# A nanobody against a Flavobacteriaceae toxin

A lone histidine sits among hydrophobic side chains on the helical face of a toxin from Flavobacteriaceae. Together with a neighbouring strand and several glutamates, it forms the site targeted here by a nanobody, a single antibody domain. The structures and all effects on binding come from a structure prediction model, so they are plausible estimates, not measurements.

Target, possibly one domain of the toxin: MAFYELSEQAEIDIAELYQYGIETFGLSQAQIYLIRLHEQFENLTENPEIGRDASIFSPDLLRYSYKTHAIFFKKSSNGILIVRVLGQKMDFKNKF

Starting nanobody: QVQLQESGGGLVQPGGSLRLSCAASGLSVSLYQASWYRQAPGKERELVATTSISGLFSQYADSVKGRFTISRDNAKNTVSLQMNSLKPEDTAVYYCNLERHTPSSYENYWGQGTQVTVSS

This is the structural model for those sequences.
Amino acid sequence: MAFYELSEQAEIDIAELYQYGIETFGLSQAQIYLIRLHEQFENLTENPEIGRDASIFSPDLLRYSYKTHAIFFKKSSNGILIVRVLGQKMDFKNKF
Amino acid sequence: QVQLQESGGGLVQPGGSLRLSCAASGLSVSLYQASWYRQAPGKERELVATTSISGLFSQYADSVKGRFTISRDNAKNTVSLQMNSLKPEDTAVYYCNLERHTPSSYENYWGQGTQVTVSS
Repeated sequence: MAFYELSEQAEIDIAELYQYGIETFGLSQAQIYLIRLHEQFENLTENPEIGRDASIFSPDLLRYSYKTHAIFFKKSSNGILIVRVLGQKMDFKNKF
Repeated sequence: QVQLQESGGGLVQPGGSLRLSCAASGLSVSLYQASWYRQAPGKERELVATTSISGLFSQYADSVKGRFTISRDNAKNTVSLQMNSLKPEDTAVYYCNLERHTPSSYENYWGQGTQVTVSS
């Protein structure tokens, strides 16, 4: 069974976007967004080829855009590792 | 020293329930992704359930979805697996696993396992 793992930084990123979502859109909408992120992580685990090359930022890095966020991930022996989940308008320089 | 100790295994009839527990010492489970694996005789070890550090994201093997639930109790420093509607094919040694990916390192810890036997 392939599965996704989250880096420590990705866990922090998700906690931050969740808190922002609660403050901006309310708890219900923030929880829905987490469910959708989980679905994206599962889809990327099964179809990592839909990721685009992001090796300019770090070796073997892939990226996938979902709504207002960029999901950065790498292939791993058990599936994928989610490295970061960053706002799409952020400067990704020095994030890796 | 890091130590993981599983408990709660045993013999149960088909359709029964067990709750496995993994007590951690030397680390805080709140900092780790937590998983349960199992290994039946002559088979490779397989993932059963895993939950993210926050507990917001959990994944289950298709063979156990709807029957098993992973949970953690950070205050008691434990990880648990509730197993309902047990079947003979669930017979295996069950292992607790904690892991953490940081930019500079990878931590990975295993317990010694607890036997679950489902038989009439």

Residues are numbered sequentially along each chain, not by an antibody scheme. Of the nanobody's three binding loops, CDR1 touches the target's strand at Glu5, CDR2 lies against the helices around the target's His38, and CDR3 runs past the target's Glu5 and Glu8. Each variant is made from, and compared with, the best design so far, called the baseline.

## Arg100→Trp

Arg100, in the binder's CDR3, forms a salt bridge with the target's Glu8. Replacing it with tryptophan is predicted to impair binding severely, and the edit is dropped.

The model cannot place this variant reliably, so its contacts are unknown. The lost charge may matter, or a large, rigid indole may simply fit poorly beside the glutamate.

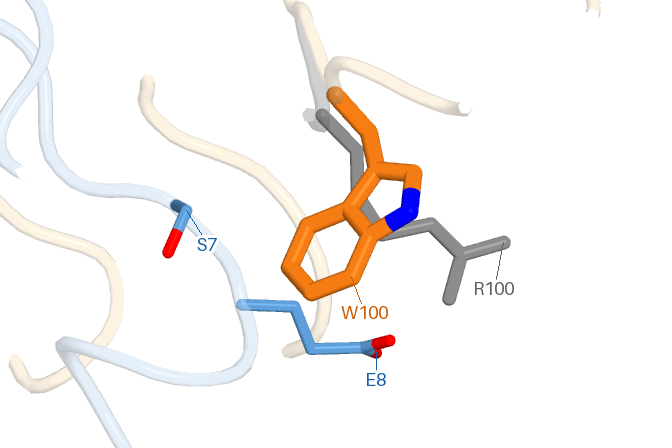
Arg100→Trp overlaid on the baseline pose near target Ser7 and Glu8, with the old side chain gray, the new one orange and target residues blue. Throughout, dashed lines are the polar contacts of just the one model drawn; a bond that most other predictions lack is treated as absent in the text.

## Ile53→Gln, Leu56→Ser and Phe57→Leu

All three edits fall in CDR2. Ile53 rests against the target's Glu11 and makes a backbone hydrogen bond to it, while Leu56 grazes the target's Leu34. Phe57 nestles among target Tyr4, Leu6, Ile14, His38 and Phe41. The variant scores far below the baseline and is discarded.

No dependable pose emerges. Shrinking two adjacent hydrophobic side chains plausibly leaves the helical patch poorly covered, though the edits cannot be judged separately here.

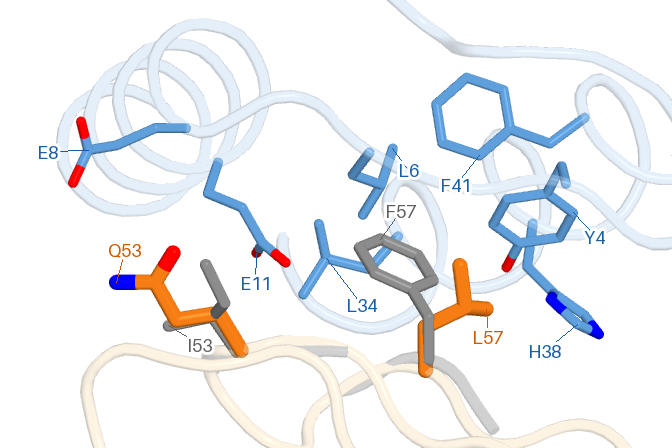
Phe57→Leu and Ile53→Gln overlaid on the baseline pose, with target Leu6, Glu11, His38 and Phe41.

## Gln33→Gly, Ile53→Pro and Glu99→Phe

The binder's Gln33, in CDR1, leans on the target's Glu5, and Glu99, in CDR3, puts a like charge near that same residue. Ile53 meets the target's Glu11. With glycine, proline and phenylalanine substituted, the nanobody is much less likely to bind, by the model, and the baseline stays.

Its placement is again uncertain. Glycine removes a side chain, proline constrains the backbone and lacks an amide hydrogen, and phenylalanine brings a nonpolar ring near a charge. Any of these could contribute.

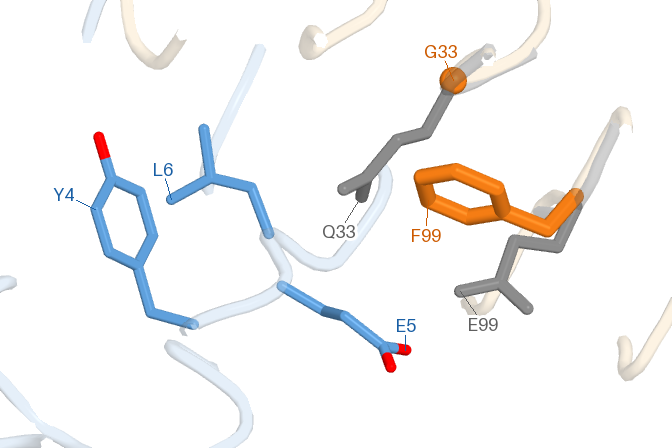
Glu99→Phe and Gln33→Gly overlaid on the baseline pose, near target Tyr4, Glu5 and Leu6.

## Ile53→Gln

This variant changes only the binder's Ile53, whose hydrocarbon side chain lies against the target's Glu11. The predicted effect is positive, and Gln53 enters the baseline.

Glutamine keeps both the packing and the backbone hydrogen bond, so no new contact accounts for the gain. A slender, flexible amide may be a more comfortable neighbour for a carboxylate. The earlier CDR2 variant that included Gln53 therefore probably suffers from its edits at 56 and 57.

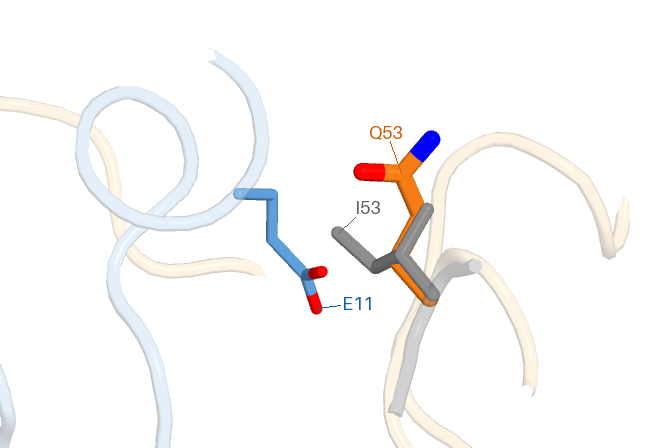
Ile53→Gln beside the target's Glu11.

## Glu99→Lys

The binder's Glu99 sits close to the target's Glu5, one negative charge facing another. Lysine in its place is predicted to improve binding and is carried forward.

Lys99 forms a salt bridge with that glutamate. The likely explanation is that a single edit removes a repulsion and supplies an attraction.

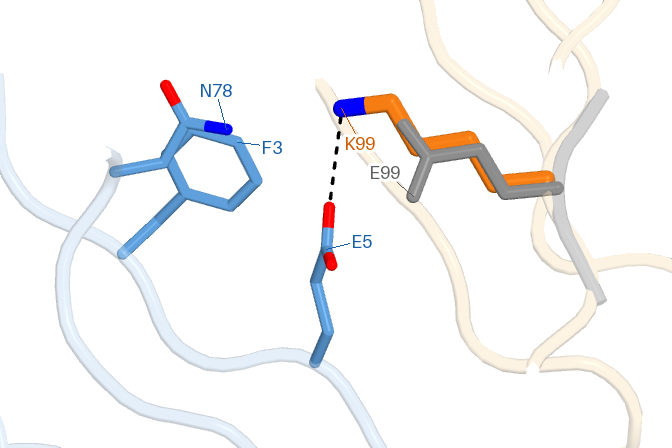
Glu99→Lys with target Phe3, Glu5 and Asn78.

## Ser52→Tyr, Gln53→Tyr and Thr102→Ser

In CDR2, Ser52 lightly brushes the target's Leu6 and Glu11, and Gln53 lies against Glu11. In CDR3, Thr102 now only skims the target's Glu8. The combined predicted effect is strongly negative, so none of the edits is adopted.

The pose shifts. Tyr52 presses against target Leu6 and His38. Tyr53 reaches target Leu6, Glu11 and Ile14, keeps the backbone bond and hydrogen-bonds to His38, while Ser102 remains marginal. Although the binder's Lys99 gains packing against target Glu5, Gln33 loses it, Leu56 leaves target Leu34, and Phe57 leaves target Leu6. The rings seem to win their contacts by displacing better ones.

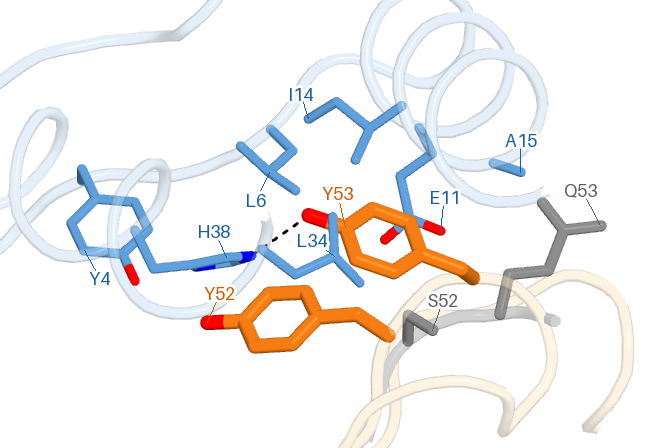
Gln53→Tyr and Ser52→Tyr near target Leu6, Glu11, Ile14 and His38, with the old binder overlaid on the new pose.

## Leu56→Glu

In the current baseline, the binder's Leu56 lies against target Tyr18 and Leu34. Glutamate here scores far below leucine, which is retained.

The model finds no convincing arrangement for the complex. A carboxylate is costly to strip of water, and these target side chains probably offer too little in return.

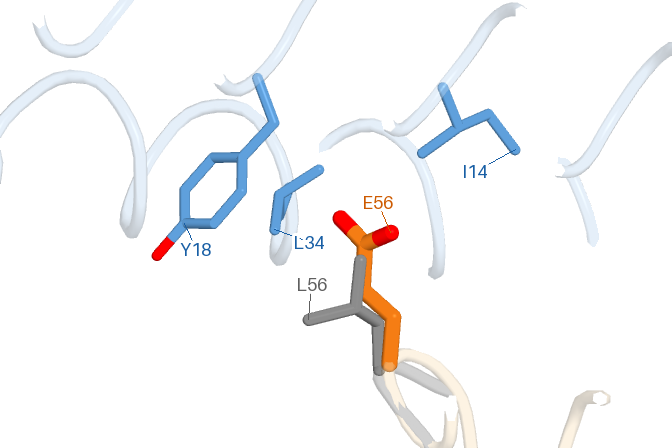
Leu56→Glu overlaid on the baseline pose, with target Ile14, Tyr18 and Leu34.

## Thr102→Ser

The binder's Thr102 makes only glancing contact with the target's Glu8. Trimming it to serine leaves predicted binding about the same, and the baseline is unchanged.

Ser102 does form a hydrogen bond with that glutamate. Such a bond may do little more than replace one with water.

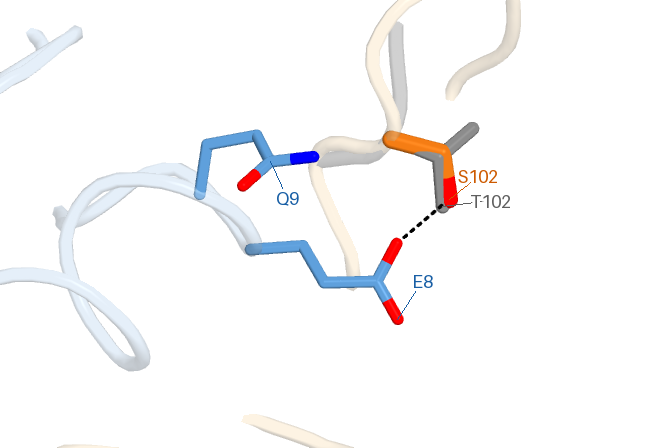
Thr102→Ser beside target Glu8 and Gln9.

## Leu31→Ser

Leu31, in CDR1, has no persistent contact with the target. The serine variant scores level with the baseline and is not taken up.

Serine makes no lasting contact either, which presumably explains why so different a side chain is tolerated.

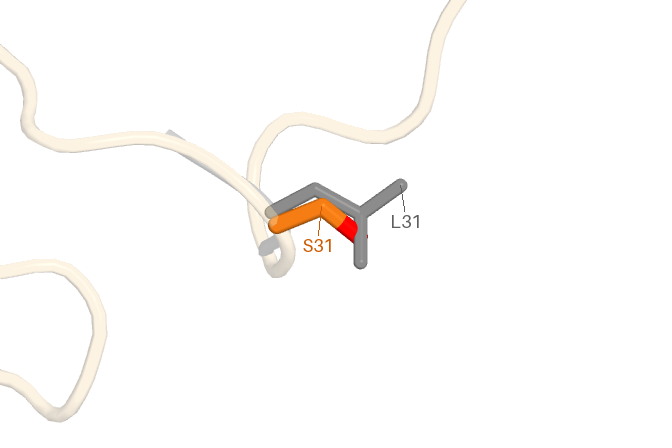
Leu31→Ser, with no target residue near enough to be drawn.

## Phe57→Arg

The binder's Phe57 now sits among target Leu6, Ile14, Leu34, His38 and Phe41. By the model, an arginine here makes the nanobody far less likely to bind, and the edit is rejected.

No trustworthy pose results. Arginine probably cannot reproduce the ring's fit, and it would carry a charge into a largely nonpolar pocket.

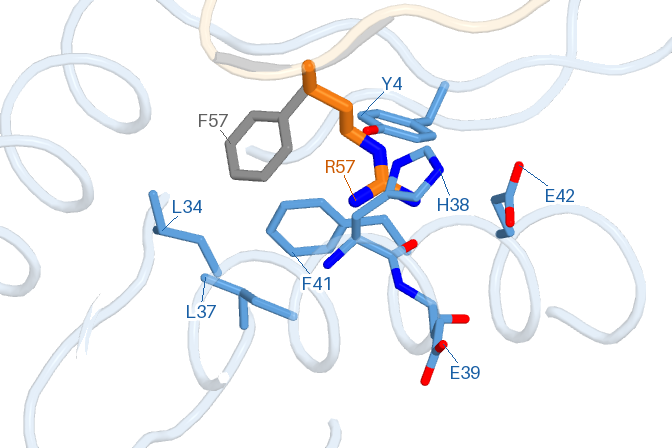
Phe57→Arg overlaid on the baseline pose, with target Leu34, His38, Phe41 and Glu42.

## Gln33→Asn, Ser52→Arg and Arg100→Lys

These edits touch every binding loop. Gln33 rests on the target's Glu5, Ser52 grazes its Leu6 and Glu11, and Arg100 pairs with its Glu8. Together the edits are predicted to impair binding greatly, and the baseline holds.

Asn33 only brushes target Leu6 and Glu11, Lys100 scarcely reaches target Glu8, and Arg52 lies against target Tyr4 and Leu6. The binder's Gln59 gains hydrogen bonds to target Tyr4 and Glu42, but Phe57 gives up target Leu6, Ile14 and Phe41 while picking up Ile35. Unseating that ring is a likely cost. Crowding by Arg52 could be the cause, though it is not tested alone.

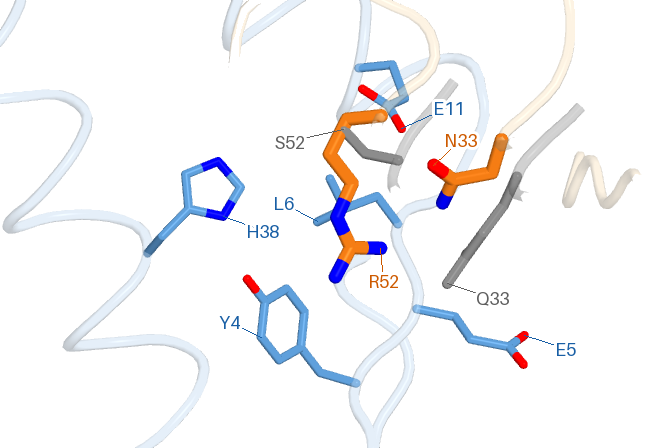
Ser52→Arg and Gln33→Asn near target Tyr4, Glu5, Leu6 and Glu11.

## Leu56→Asn

The binder's Leu56, in contact with target Tyr18 and Leu34, is exchanged for a neutral, polar residue of similar size. The predicted effect is large and negative, so leucine stays.

Asn56 makes no stable contact, and its neighbour Phe57 loses target Leu6 and Phe41. Since glutamate also fares badly, the need here appears to be a hydrophobic side chain, which may help seat the adjacent ring.

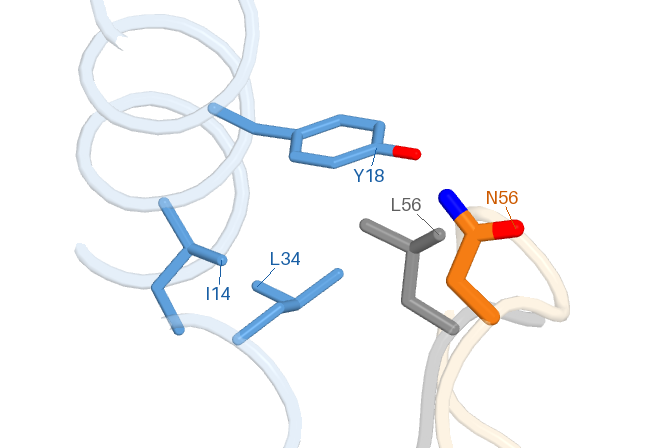
Leu56→Asn with target Ile14, Tyr18 and Leu34.

## Leu31→Ser, Ser58→Gln and Thr102→Ser

The binder's Leu31 has no regular target partner, Ser58 in CDR2 skims the target's His38, and Thr102 skims its Glu8. This variant scores above the baseline and replaces it, with all three edits carried forward.

Ser31 stays out of contact, Gln58 still only brushes target His38, and Ser102 hydrogen-bonds to target Glu8. The binder's Gln33 gains a hydrogen bond to target Glu5. Arg100 loses its salt bridge, so that pairing is apparently dispensable in this setting. The serine edits make little difference alone, which points to Gln58 or to the combination, but nothing separates these possibilities.

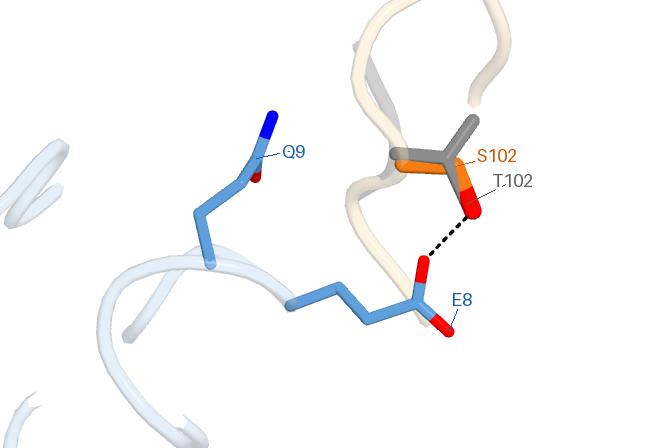
Thr102→Ser with target Glu8 and Gln9.

## Phe57→Trp

Tryptophan puts a larger aromatic group where the binder's Phe57 meets target Leu6, Ile14, Leu34, His38 and Phe41. The model makes this variant much less likely to bind, and phenylalanine is kept.

The pose moves. Trp57 hydrogen-bonds to target Tyr4 and lies against Ile35 and His38, abandoning most of the pocket, while the binder's Gln33 loses its hold on target Glu5. The pocket seems to select for size and shape as well as hydrophobicity.

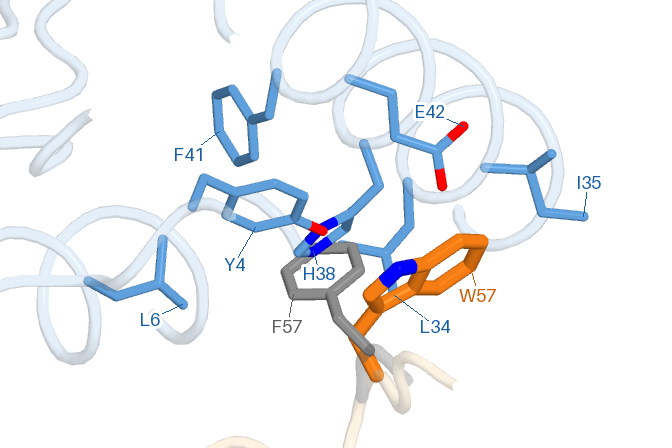
Phe57→Trp among target Tyr4, Ile35, His38 and Phe41.

## Gln53→Tyr

The binder's Gln53, with its packing and backbone bond to target Glu11, becomes tyrosine with no accompanying edit. The variant falls far below the baseline in the predictions and is set aside.

Tyr53 preserves both contacts, yet the hydrogen bonds from binder Gln33 to target Glu5 and from binder Ser102 to target Glu8 disappear. The bulky ring may nudge the other loops out of alignment.

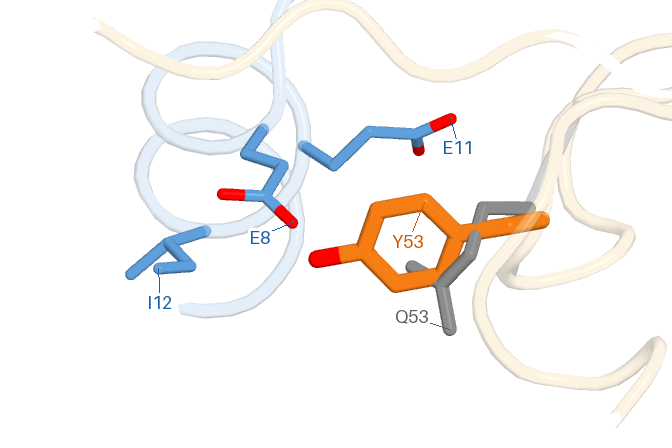
Gln53→Tyr near target Glu8, Glu11 and Ile12.

## Gln53→Tyr, Gln58→Glu and His101→Thr

The binder's Gln53 meets target Glu11, and Gln58 grazes target His38. His101, in CDR3, hydrogen-bonds to target Glu5, fits against Glu5, Ser7 and Leu81, and shares a backbone hydrogen bond with Glu8. The three edits are predicted to impair binding heavily and are not kept.

The model cannot settle on a pose. Threonine is probably too short to replace the histidine, and Glu58 adds negative charge near an acidic site. However, Tyr53 is very damaging alone, so neither companion can be blamed with certainty.

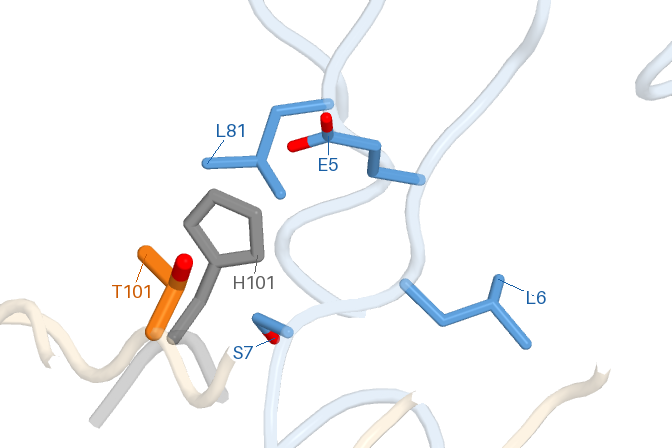
His101→Thr overlaid on the baseline pose, with target Glu5, Leu6, Ser7 and Leu81.

## The resulting design

The best design carries Leu31→Ser, Ile53→Gln, Ser58→Gln, Glu99→Lys and Thr102→Ser. It scores far above the starting nanobody, and the model is confident of its interface.

Final nanobody: QVQLQESGGGLVQPGGSLRLSCAASGLSVSSYQASWYRQAPGKERELVATTSQSGLFQQYADSVKGRFTISRDNAKNTVSLQMNSLKPEDTAVYYCNLKRHSPSSYENYWGQGTQVTVSS

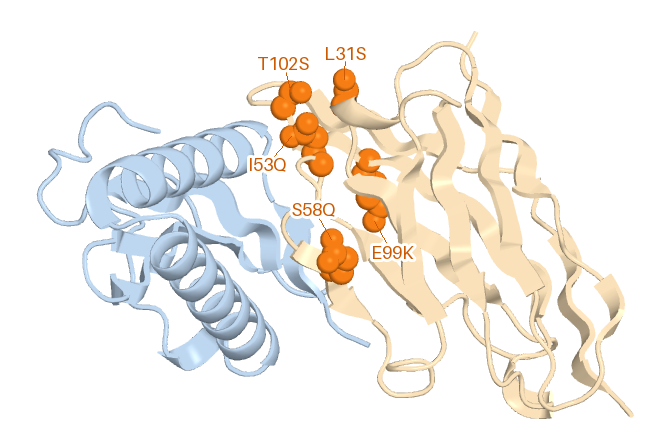
The final complex, with the target pale blue, the binder pale orange and side chains that differ from the start as orange spheres.

## What this target wants from a binder

On the helices, the predictions favor hydrophobic side chains of the proper size: phenylalanine at binder position 57, in the pocket beside the target's His38, and leucine at 56, against target Tyr18 and Leu34. Polar or charged replacements fare badly, as does a larger ring at 57.

Along the acidic stretch, they favor polar partners. The binder's Lys99 pairs with target Glu5, supported by Gln33 and His101, and Gln53 suits target Glu11. Ser102 bonds to target Glu8, though with little effect alone. The binder's Leu47 and Gln59 cover the target's N-terminal end around Phe3, and Pro103 meets target Gln9, but these positions are untested.

The predictions argue against negative charge at binder position 99, tyrosine at 53, tryptophan at 100 and, less certainly, bulky residues at 52. Above all, they favor keeping the binder's Leu56 and Phe57 seated, since new contacts elsewhere do not make up for dislodging them in any variant tried.